The target is VacJ, from Acidobacteriota.

Target sequence: MATVNRSAVSVKPAQPFLDWLHRVDPSSANLKLEDLQLEPTVYLLPEWEADKDALKHLAEVSEDIFAEQLEGWYRVPSVWPDDRDLNALLRWFDCTFHSMVLDLCNERLRHTGV

Starting minibinder: MSEKLKKQLEIAEEAAVEIIKQFPEEEQPKMLALLDKVFDNLIYGENGSAGKRNKRIYLKSVAKEDPEFEEEAKEILSEAVREVKSQ

Every structure and binding outcome here comes from a model's prediction, not from an experiment.

The binder's Glu13 has no steady target contact, and its Ala33 grazes the target's Ser27 and Asn30. What does E13Q/A33F do?

Result: The pair is expected to hurt, so the start remains the running best. The variant cannot be placed reliably on the target, and neither swap can be blamed alone.

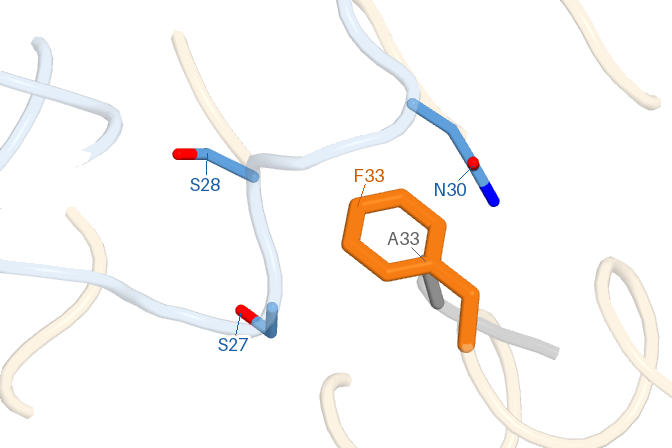
A33F near the target's Ser27, Ser28 and Asn30, with the old side chain gray, the new one orange and target residues blue. Dashes in these pictures mark polar contacts in a single prediction; the text follows the consensus of the predictions, so the two can differ.

The binder's Glu46 brushes the target's Arg75. Its Arg53 forms a salt bridge with the target's Glu68, hydrogen-bonds to Thr41 and rests against Gly72 and Trp73. How does E46D/R53Q fare?

Result: This step is expected to hurt, and no dependable pose emerges. Glutamine lacks the charge to pair with Glu68, a plausible cause, though E46D may contribute.

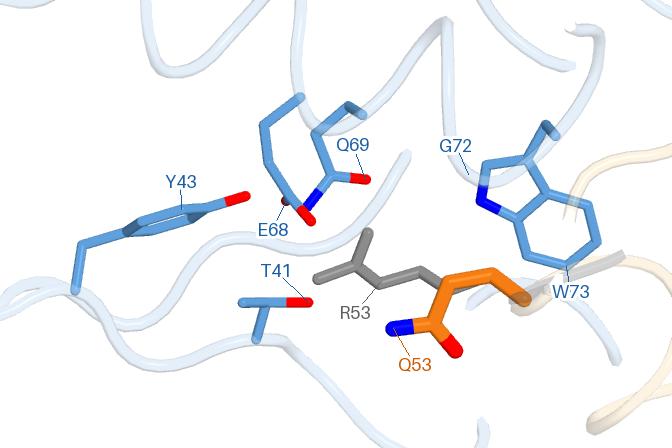
R53Q with the target's Thr41, Glu68, Gly72 and Trp73.

Binder Ala33 lies beside the target's Ser27, while binder Tyr58 hydrogen-bonds to Ser27 and Asn30 and leans on Ser28 and Leu31. What follows from A33F/Y58L?

Result: The pair is expected to help greatly and becomes the running best. The pose shifts: Phe33 settles against the target's Ser27, Ser28, Leu31 and Trp73, binder Leu34 joins it on Leu31 and Trp73, and Leu58 has no lasting contact. Burying this hydrophobic patch may explain the gain, but the swaps share the credit, and Phe33 did not help alongside E13Q.

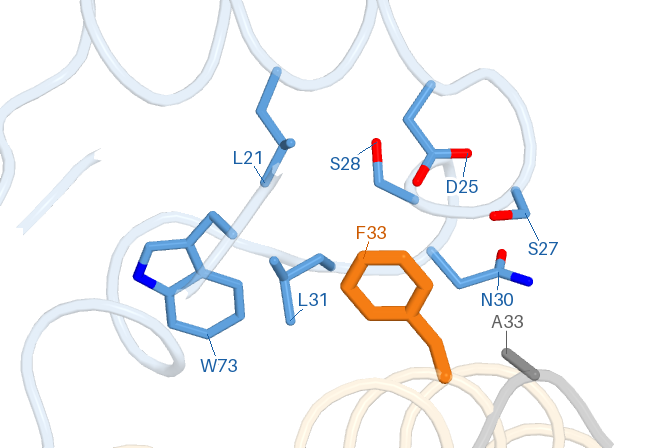
A33F among the target's Ser27, Ser28, Leu31 and Trp73.

Binder Phe33 now covers that patch, and binder Ser49 hydrogen-bonds to the target's Glu68. What about F33A/S49T?

Result: Expect these swaps to hurt badly. The binding pose becomes uncertain. Alanine probably leaves the patch uncovered, although Thr49 could also be responsible.

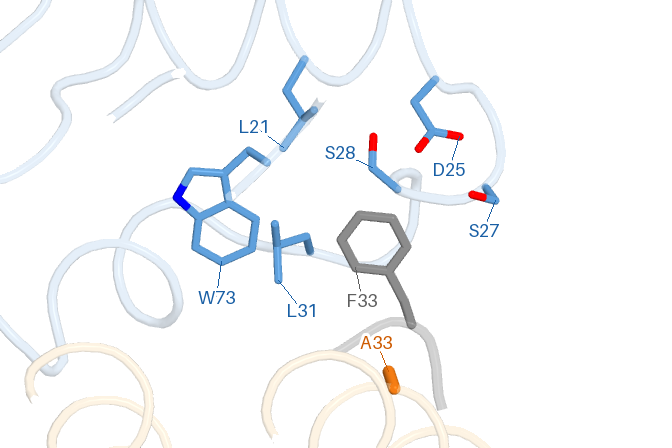
F33A overlaid on the earlier pose, near the target's Ser27, Leu31 and Trp73.

Binder Lys37 forms a salt bridge with the target's Asp25, lies along Trp73 and hydrogen-bonds to its backbone. What does K37T do?

Result: It is expected to hurt greatly. Thr37 makes no steady contact, the pose moves, and binder Lys30 loses the target's Asp35. Threonine seems to lack both the reach and the charge needed here.

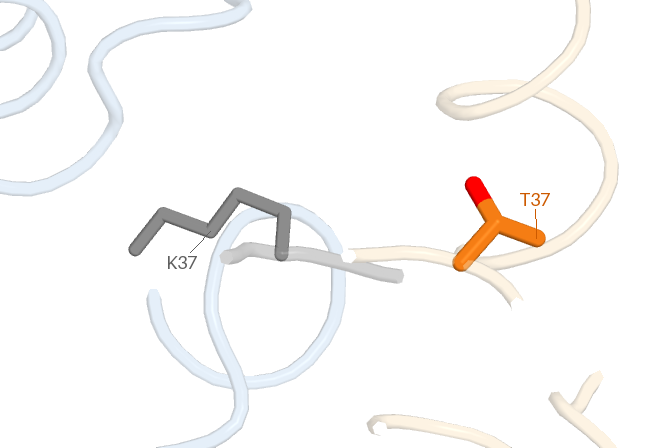
K37T, with the old binder overlaid on the new pose.

Binder Leu34 sits against the target's Leu31 and Trp73. How does L34K fare?

Result: The swap is expected to hurt severely, leaving no trustworthy pose. Burying a charge against these nonpolar side chains is probably costly.

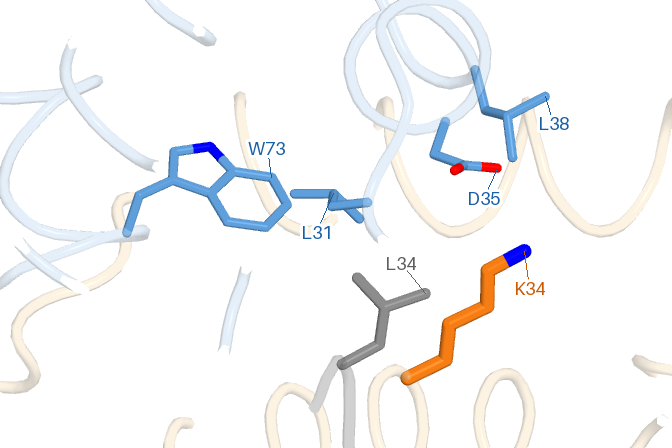
L34K overlaid on the earlier pose, near the target's Leu31, Asp35, Leu38 and Trp73.

Binder Ser49, at the start of helix 3, hydrogen-bonds to the target's Glu68. What comes of S49P?

Result: Proline is expected to help, and it joins the running best. It only skims Glu68, but binder Ala50 now nestles against the target's Glu71, and binder Asn54 against Gly72. Proline often suits a helix's first turn and may steady this one.

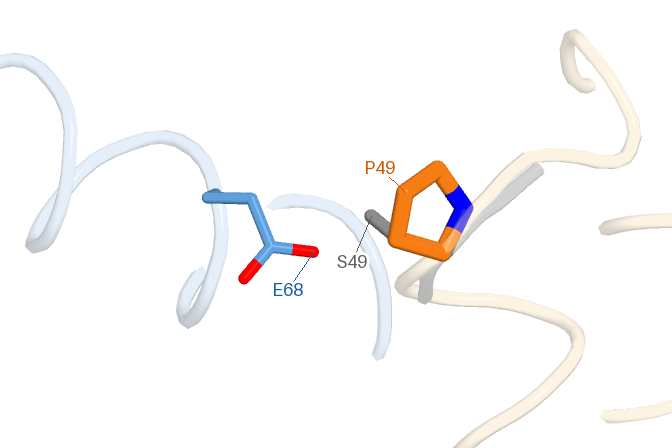
S49P beside the target's Glu68.

Binder Met31, in helix 2, has no steady target contact. Does M31L matter?

Result: It is expected to hurt. Leu31 also stays off the target, and small contacts come and go elsewhere without explaining the loss. Packing within the binder may change.

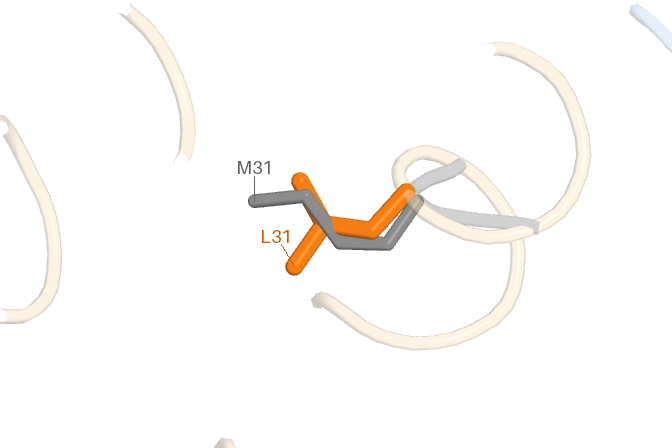
M31L in the binder.

Binder Pro29 grazes the target's Asn30, and binder Lys55 has no regular partner on the target. What does P29K/K55A do?

Result: Together they are expected to hurt greatly. The new residues touch no more than the old, but binder Ala50 and Arg53 lose hydrogen bonds involving the target's Glu68. The effect looks indirect and cannot be assigned to either swap.

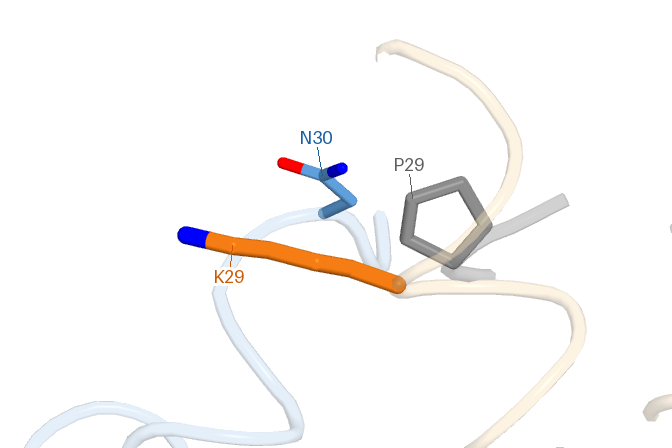
P29K beside the target's Asn30.

Binder Glu83, in helix 4, lies off the interface. What follows from E83K?

Result: Little change is expected, and the swap is not kept. Lys83 also makes no steady contact, which probably explains why reversing the charge is tolerated.

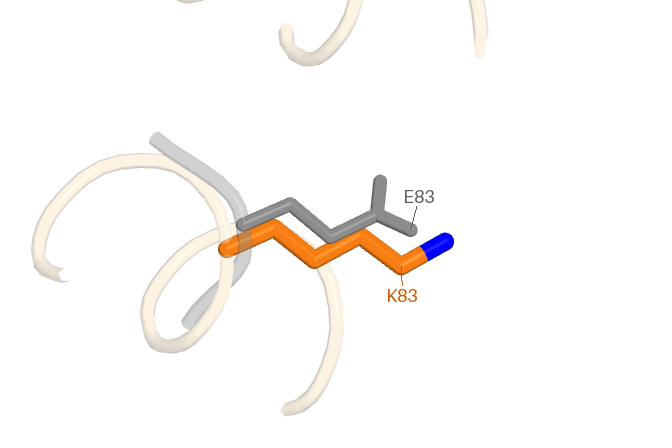
E83K in the binder.

Binder Arg53 now engages the target's Glu68, Thr41 and Glu39, while binder Ile57 fits against Leu38, Glu39 and Trp73. How does R53Q/I57W fare?

Result: This step is expected to hurt heavily, with no reliable placement. Losing the salt bridge and crowding the site with tryptophan are both plausible causes.

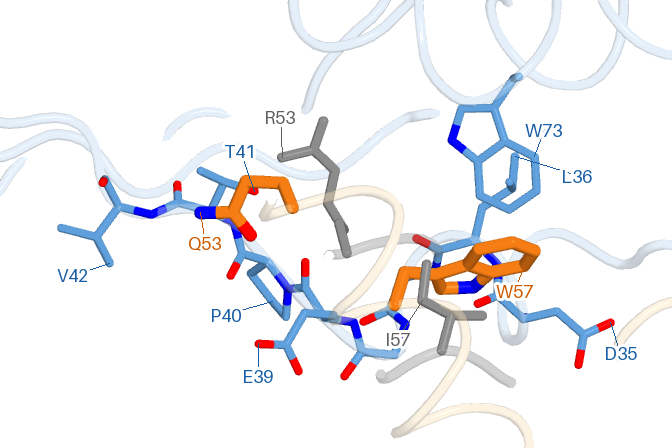
R53Q/I57W overlaid on the earlier pose, near the target's Leu38, Glu39, Thr41 and Trp73.

Binder Val81, in helix 4, makes no lasting target contact. What about V81I?

Result: Predicted binding is about the same, and the running best stands. Ile81 stays off the target too, and its extra methyl group seems easily accommodated.

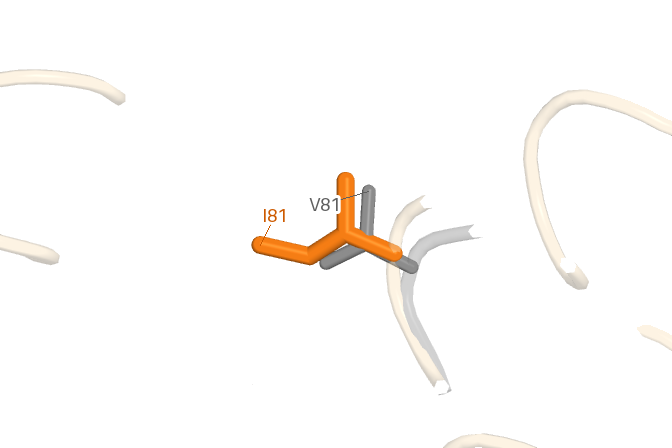
V81I in the binder.

Binder Lys60 forms a salt bridge with the target's Glu39, rests on Leu38 and hydrogen-bonds to its backbone. What does K60R do?

Result: Arginine is expected to hurt greatly. It keeps all those interactions, so the contacts do not explain the loss. Its broader tip may fit less well.

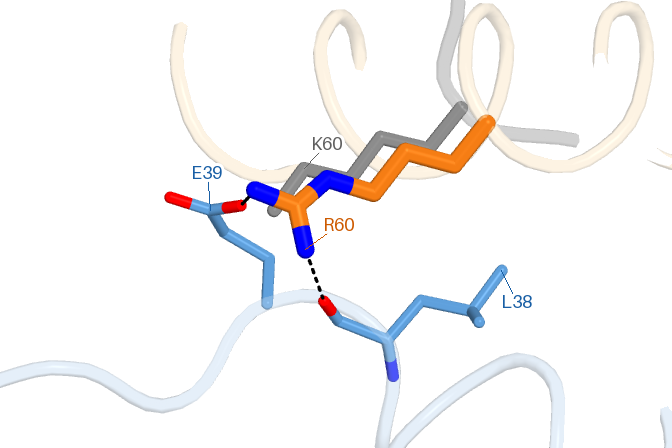
K60R with the target's Leu38 and Glu39.

Binder Leu34 rests on the target's Leu31 and Trp73. What comes of L34E?

Result: Glutamate is expected to hurt badly, and the pose is unresolved. With both charges faring poorly, the position appears to need a nonpolar side chain.

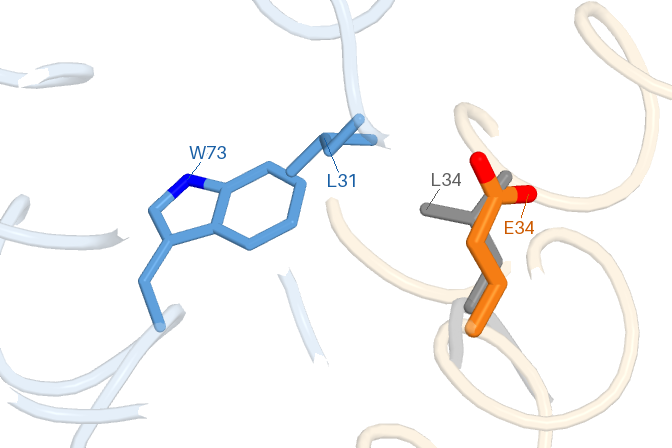
L34E near the target's Leu31 and Trp73.

Binder Lys60 holds the target's Glu39 and the Leu38 backbone. How does K60M fare?

Result: Expect it to hurt greatly. Met60 still lies against Leu38 and Glu39 but loses the salt bridge and hydrogen bond. Since arginine also fares poorly, lysine's shape probably matters along with its charge.

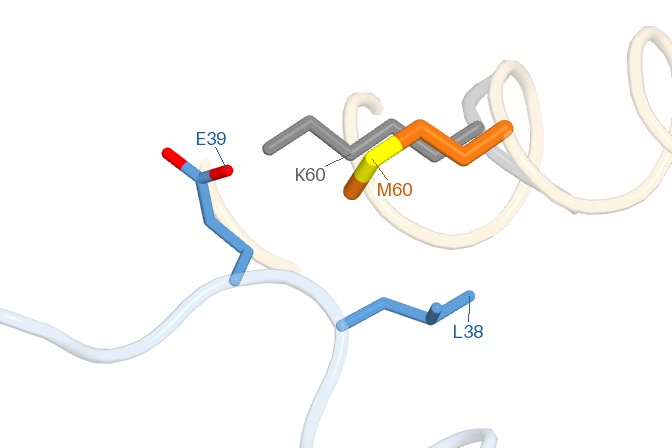
K60M with the target's Leu38 and Glu39.

Neither Ile11 nor Met31 of the binder touches the target steadily. What does I11E/M31L do?

Result: The pair is expected to hurt and is dropped. Neither new residue engages the target. M31L was already unfavorable alone, so the part played by I11E is unclear.

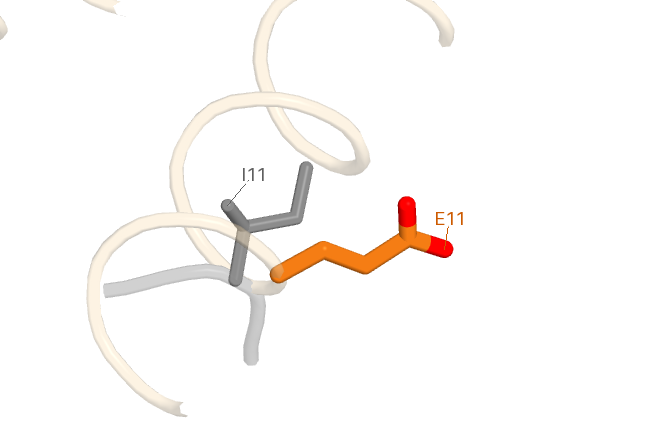
I11E in the binder.

The overall best carries A33F/S49P/Y58L. It has a confidently modelled interface and is predicted to bind far better than the start.

Final sequence: MSEKLKKQLEIAEEAAVEIIKQFPEEEQPKMLFLLDKVFDNLIYGENGPAGKRNKRILLKSVAKEDPEFEEEAKEILSEAVREVKSQ

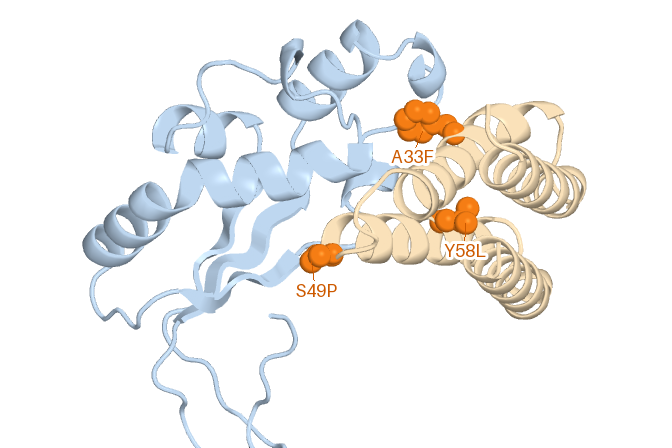
The final complex, with the target pale blue, the binder pale orange and the changed side chains as orange spheres.

The predictions favor a hydrophobic center ringed by positive charges. Binder Phe33 and Leu34 cover the target's Leu31 and Trp73, while binder Ile57 meets Leu38 and Trp73. Around them, binder Lys37 pairs with the target's Asp25, Arg53 with Glu68, and Arg56 and Lys60 with Glu39. Binder Lys30 and Lys64 reach the target's Asp35 and Glu34, though neither was varied. Proline is favored at binder position 49, where helix 3 begins.

Single swaps argue against a charge at binder position 34, threonine at 37, arginine or methionine at 60, and leucine at 31, even though that last position is off the interface. The case for Phe33, Arg53, Ile57 and Leu58 is less direct, because each changed only alongside another residue.